Researcher: The target is an XRE family transcriptional regulator, possibly a single domain of it: MKLTALAERTGNWWAIEVPEVPGLFTQVKRLGQVDAMVRDAAAALIGEPEDSFDVDIQPQIPETVAELIDHAKQLTEEAGKVQRNASMETKKAATLLQQEGMTVRDIGVVMGVSYQRISQILAD

The starting nanobody, numbered sequentially along its chain, is: QVQLVESGGGLVQAGGSLRLSCAASGFTFDDHAMAWYRQAPGKEREWVAAILGFGSIKKYADSVKGRFTISRDNAKNTVYLQMNSLKPEDTAVYYCYVFPKGGYWGQGTQVTVSA

In silico complex, binder last:
């Protein structure tokens, strides 16, 4: 059963509301407590086992902050893609130079990378 | 040991008022959300109202909004339900509930609203 835990910061507490379970309104000090608290309360209220629930925790934060967080995640993901592509192209270049008979030392000079790093790339 | 004791139920005519009380013990009252539920004969238990431990957030079922008010007195470890403009449909056993691990129920107090 899918449950949505809407968590709102108020004072030193997170107020928790679960719309799928009428009357499940509770509070926790830390977001890390939400999953266990919601499963326990829902099990007690509905009579289903705690492990039968799929809890989606949704902290309620200002929309502008949520947009910044999402944008930062997107940028981090794109940077990861760019880094993987650069690694793949570096390996292709080093491999092609080695196939032409160049030593790892000469490949390092050509590519501006230490020969120890070229050796690691080619052993990969 | 968690204990919840409801009181204040009774017989009242439609349009009347009652105030329910729930005395709590055996836990840190201020840290817990409290709720009222009710169960009419042959029906499923139904949520009525909830109040968070700091008292500023209160929630109500649509069927009781504007008529019922939940409150708490943390110095007395007590939660209240003020029920106004009562209807025959409000007839039920009313239960106090606390939101800790496992959840705990009181024994209930009967409210009967006569036409």
């Amino acid at each position: 059963m899918k449950l949505t835990a809407l968590a709102e910061r108020t004072g030193n507490w997170w107020a928790i509301e679960v719309p799928e379970v009428p009357g499940l309104f509770t509070q926790v000090k830390r977001l890390g407590q939400v999953d266990a608290m919601v499963r326990d309360a829902a099990a007690a209220l509905i009579g289903e086992p705690e492990d039968s629930f799929d809890v989606d925790i949704q902290p309620q934060i200002p929309e502008t902050v949520a947009e910044l967080i999402d944008h930062a995640k997107q940028l981090t993901e794109e940077a990861g893609k760019v880094q993987r592509n650069a690694s793949m192209e570096t390996k292709k270049a080093a491999t092609l130079l080695q196939q032409e008979g160049m030593t790892v030392r000469d490949i390092g000079v050509v590519m501006g990378v230490s020969y120890q790093r070229i050796s690691q790339i080619l052993a990969d | 040991q968690v204990q919840l004791v409801e009181s204040g139920g009774g017989l009242v005519q439609a349009g009347g008022s009652l105030r329910l009380s729930c005395a709590a013990s055996g836990f840190t009252f201020d840290d817990h959300a409290m709720a009222w539920y009710r169960q009419a004969p042959g029906k499923e238990r139904e949520w009525v109202a909830a109040i968070l431990g700091f008292g500023s957030i209160k929630k109500y079922a649509d069927s009781v909004k504007g008529r019922f008010t939940i409150s708490r007195d943390n110095a007395k470890n007590t939660v209240y339900l003020q029920m106004n403009s009562l209807k025959p449909e409000d007839t039920a056993v009313y239960y106090c509930y606390v939101f800790p691990k496992g959840g705990y129920w009181g024994q209930g107090t009967q409210v009967t609203v006569s036409a």

Modeller: Every structure and outcome here is computed rather than measured, so statements about binding are predictions from a modelled interface.

Researcher: The first round changes K59->M in the binder's CDR2. What happens?

Modeller: The modelled interface deteriorates. K59 forms a salt bridge with target E17 and rests against target F25. Methionine cannot pair with the acid, which may matter, but the variant's placement is too uncertain to tell. The starting design remains the template.

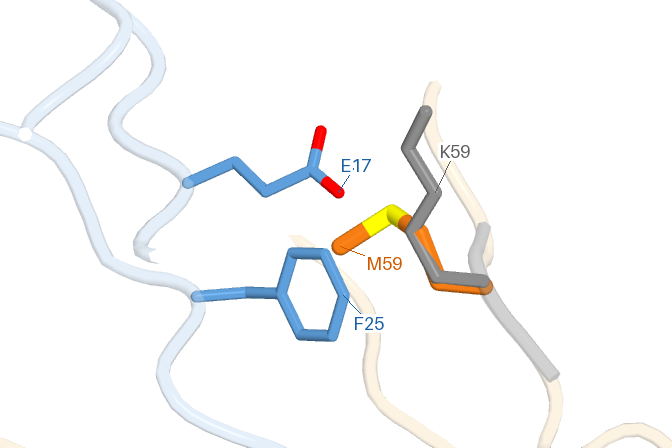
K59->M beside target E17 and F25, with the old side chain gray, the new one orange and target residues blue. In every panel, a dashed line is a polar contact in that particular model; the text counts only contacts that most of the models share.

Researcher: And K59->F together with K101->H in CDR3?

Modeller: Predicted binding is about the same, so neither is kept. F59 retains contact with target F25 but gives up the salt bridge, and H101 only grazes target D40, which lysine lay against. Binder F54 and P100 pick up target Q27 and M37, perhaps compensating. The bridge seems dispensable in this combination.

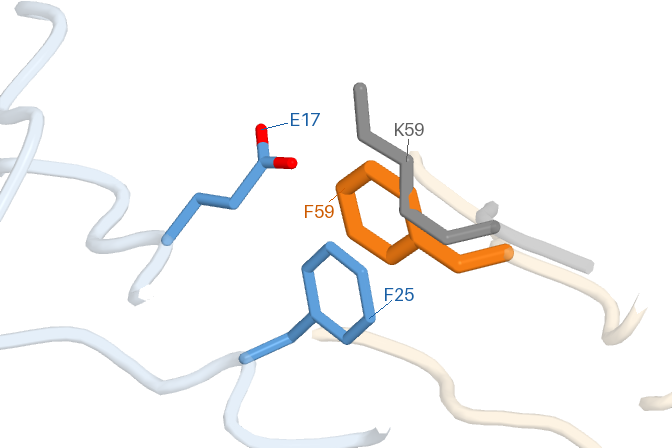
K59->F with target E17 and F25.

Researcher: What about G53->R in CDR2 with G102->L in CDR3?

Modeller: That variant is predicted to bind much more weakly. Both glycines make backbone hydrogen bonds, G53 to target Q27 and G102 to target D40. Bulky side chains may obstruct such close approaches, but there is no reliable pose, and neither change can be singled out.

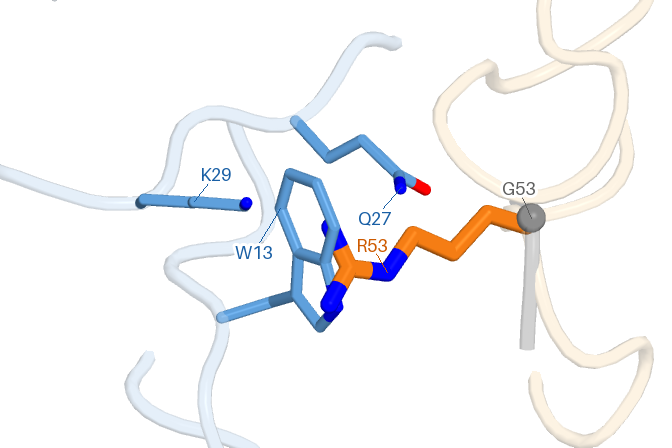
G53->R laid onto the earlier design's pose, with target W13, Q27 and K29.

Researcher: How does F99->Y in CDR3 fare?

Modeller: The modelled interface holds level, and the template stays. F99 lies among target L24, F25, T26, A41 and L45. Tyrosine keeps L24 and F25 and hydrogen bonds to the target's G23 backbone, but leaves the others. It appears to trade packing for a polar contact evenly.

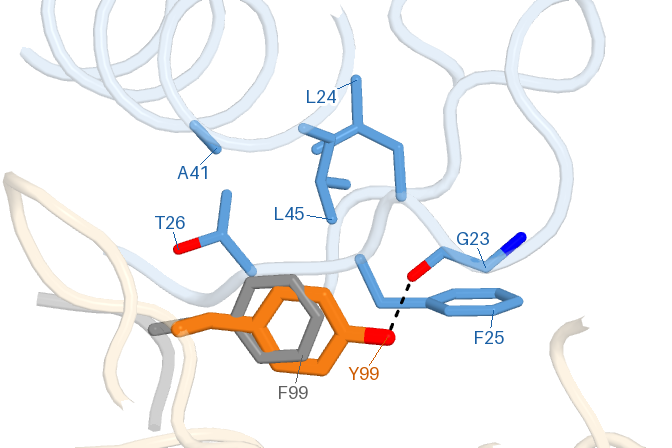
F99->Y with target G23, L24, F25, T26, A41 and L45.

Researcher: And Y97->F, at the base of CDR3?

Modeller: The modelled interface improves, and this becomes the template. Either ring sits against L45 on the target's helix, so the contacts don't explain the gain. Possibly this greasy surface prefers a ring without a hydroxyl, which is costly to bury unpaired.

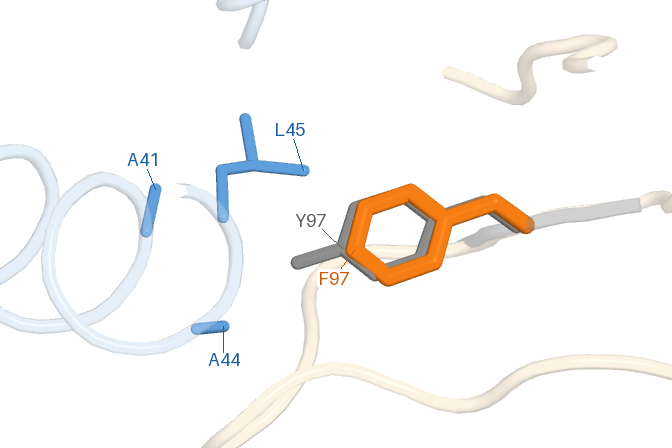
Y97->F with target A41, A44 and L45.

Researcher: What comes of K58->S in CDR2 plus K101->L?

Modeller: Predicted binding hardly moves, so both are dropped. K58 has no stable partner, and serine merely brushes target F25. The template's backbone hydrogen bond from K101 to target D40 dwindles to a faint touch with leucine. Elsewhere, binder I57 gains target F25 as W47 loses it. Neither lysine looks essential.

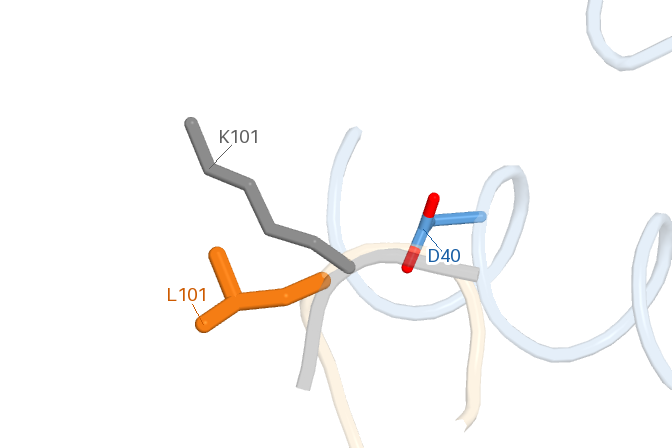
K101->L with target D40.

Researcher: Now F54->S and I57->R, both in CDR2?

Modeller: Together they are predicted to bind more tightly, and both enter the template. Serine gives up F54's packing on target W13. Where isoleucine simply leaned on target T10, arginine hydrogen bonds to it, forms a salt bridge with target E8 and reaches target F25. Binder K59 and F99 also add packing on target E17 and T26. The polar contacts could help, but the gain belongs to the pair.

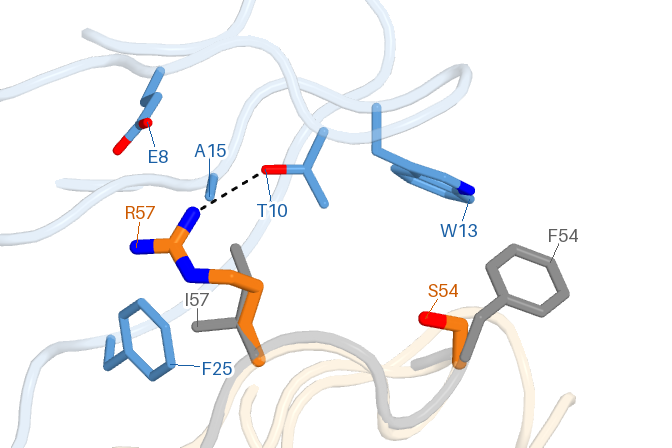
I57->R and F54->S with target E8, T10, W13, A15 and F25.

Researcher: What do S56->M and K59->G do in that loop?

Modeller: The modelled interface deteriorates, so the template stands. S56 skims target T10, while methionine finds no lasting partner. Glycine loses K59's salt bridge to target E17 and nearly all its packing. Binder R57 takes up E17 but loses its hydrogen bond to T10. Stripping the side chain from 59 is a plausible cause, though it isn't isolated.

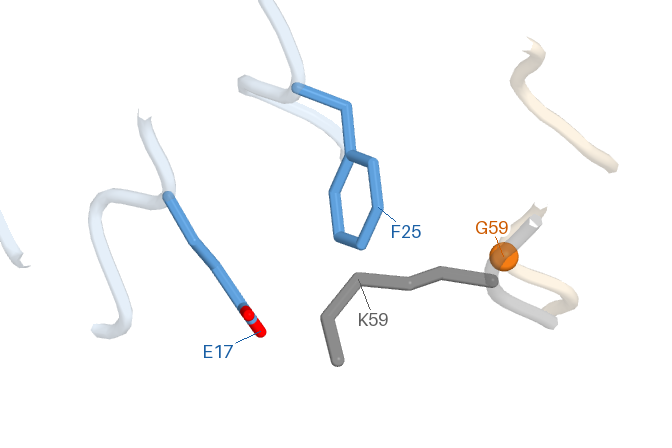
K59->G with target E17 and F25.

Researcher: Consider D31->L in CDR1 with F97->T.

Modeller: Predicted binding is far weaker. L31 still meets target W13 but lacks D31's backbone hydrogen bond to target Q27. Threonine, probably too short, no longer holds target L45, and binder G102 loses its bond to target D40. The grip loosens on both strand and helix, and either change could be responsible.

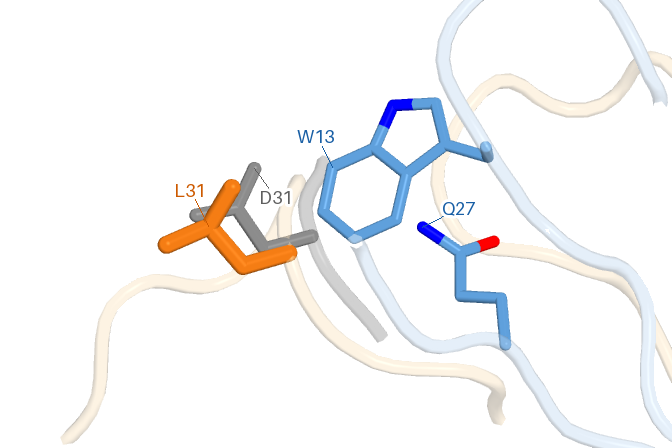
D31->L with target W13 and Q27.

Researcher: And L52->K alone, in CDR2?

Modeller: The modelled interface deteriorates sharply. L52 nestles against A15, F25 and T26 on the target's strands. No dependable pose emerges for lysine, so I can only infer that this largely nonpolar patch suits a branched hydrocarbon better than a charge.

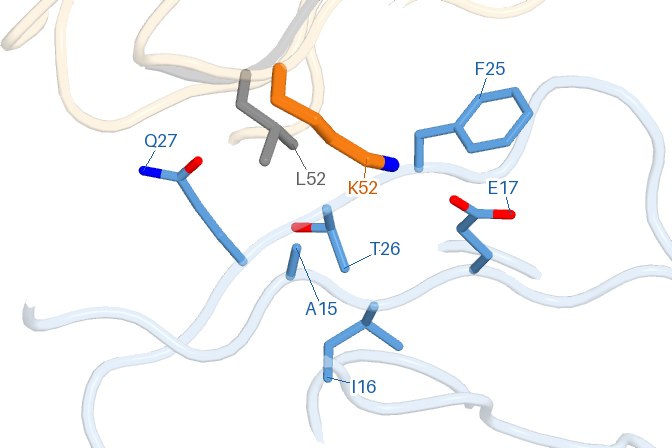
L52->K with target A15, I16, E17, F25, T26 and Q27.

Researcher: What about S56->D?

Modeller: Predicted binding is essentially unchanged, and serine stays. Its slight touch on target T10 disappears, as does binder R57's hydrogen bond there, while binder P100 and K101 gain contacts with target M37 and D40. Position 56 seems peripheral.

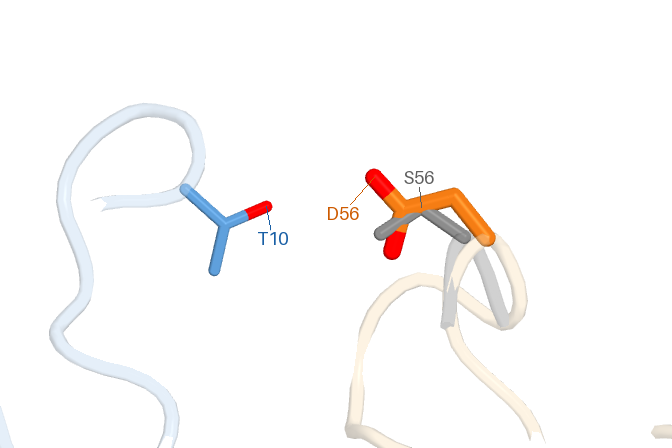
S56->D with target T10.

Researcher: How about L52->T with K59->L?

Modeller: This pair is predicted to bind much more weakly. The smaller threonine keeps target F25 but loses A15 and T26. L59 lies against target E17 and F25 without a salt bridge. Binder R57's bond to target T10 and binder W105's packing on target L45 also go. Thinner coverage of the strands may explain it, but the changes can't be separated.

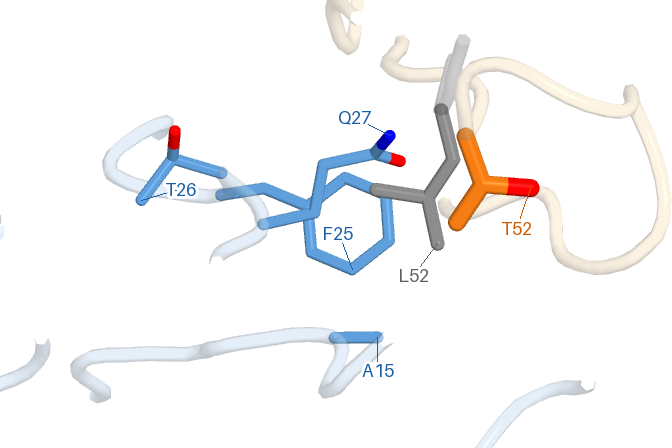
L52->T with target A15, F25, T26 and Q27.

Researcher: And F99->L?

Modeller: The modelled interface is about as good as before, and the template keeps phenylalanine. Leucine holds target A41 but loses L24, T26 and L45. The contacts don't explain why that costs so little. As with tyrosine, this site accepts another sizeable, mostly hydrophobic residue.

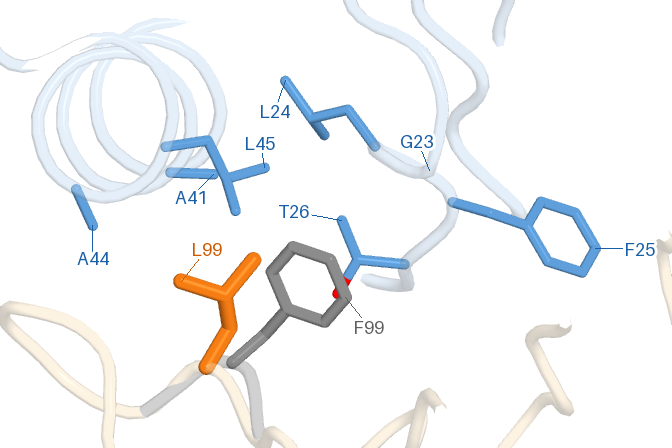
F99->L with target G23, L24, F25, T26, A41, A44 and L45.

Researcher: What follows from R57->G with P100->R in CDR3?

Modeller: The modelled interface improves, giving a new template with both changes. Glycine abandons the salt bridge to target E8 and the hydrogen bond to T10, and scarcely reaches F25. Position 100 only grazes target D40 either way. Binder F97 gains packing on target A44, but the contacts leave the improvement largely unexplained. R57's polar links are evidently not required here.

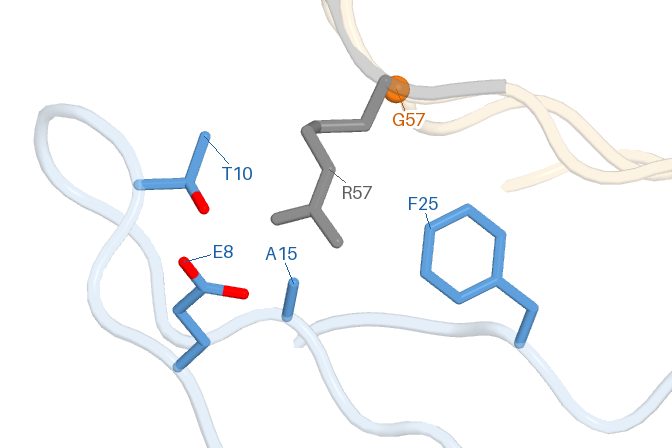
R57->G with target E8, T10, A15 and F25.

Researcher: And L52->R with G102->S?

Modeller: Binding is predicted to be weaker, so neither carries forward. Arginine keeps target A15 and F25, adds a salt bridge to E17 and hydrogen bonds to the target backbone at I16, F25 and T26. S102 preserves the backbone bond to target D40. However, binder A33, K59 and F99 lose packing on target T26, E17 and A41, respectively. Arginine may unsettle its neighbours, though serine could contribute.

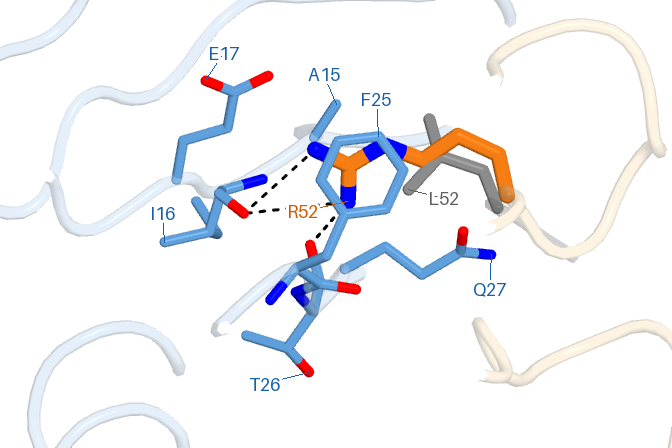
L52->R with target A15, I16, E17, F25, T26 and Q27.

Researcher: What does A33->G in CDR1 do?

Modeller: The modelled interface deteriorates, and alanine stays. Its methyl group rests on target T26, which glycine hardly reaches. Removing it probably leaves a gap or loosens the loop.

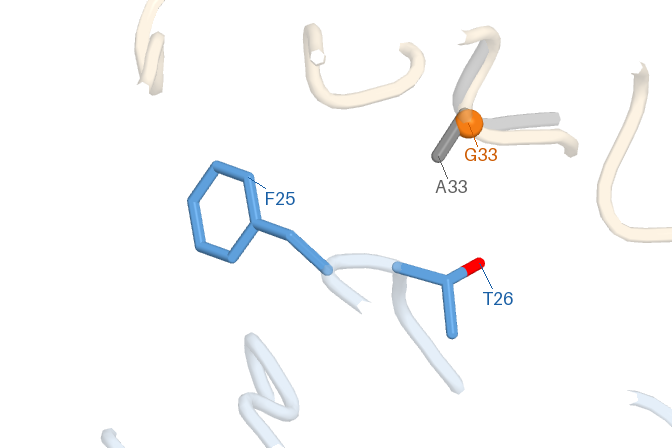
A33->G with target F25 and T26.

Researcher: Which design is best overall?

Modeller: The template carrying F54->S, I57->G, Y97->F and P100->R. It has a confidently modelled interface and is predicted to bind far more tightly than the start: QVQLVESGGGLVQAGGSLRLSCAASGFTFDDHAMAWYRQAPGKEREWVAAILGSGSGKKYADSVKGRFTISRDNAKNTVYLQMNSLKPEDTAVYYCFVFRKGGYWGQGTQVTVSA

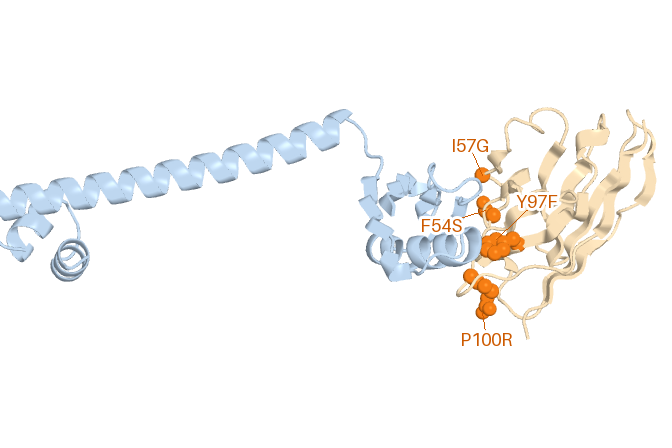
The final complex, with the target pale blue, the binder pale orange and side chains that differ from the start as orange spheres.

Researcher: So what does this target want from a binder?

Modeller: The predictions favor close, mostly nonpolar packing. On the target's strands around A15, F25 and T26, they favor binder L52 and A33, with A50 alongside. On its helix, they favor phenylalanine over tyrosine at binder 97, against A44 and L45, while 99 accepts phenylalanine, tyrosine or leucine. Framework Y37 and W105 also cover target L45, and W47 covers target P22 and G23.

Binder K59 is worth keeping opposite target E17, although phenylalanine passes in one combination. So are binder D31, G53 and G102, whose backbone hydrogen bonds reach target Q27 and D40, though none is changed alone. Binder positions 54, 56, 57, 58, 100 and 101 look more permissive. The predictions argue against a positive charge at 52, against shrinking 33 and, less certainly, against shrinking 52, 59 or 97 or adding bulk at 53 and 102. Extra polar contacts alone do not ensure tighter predicted binding.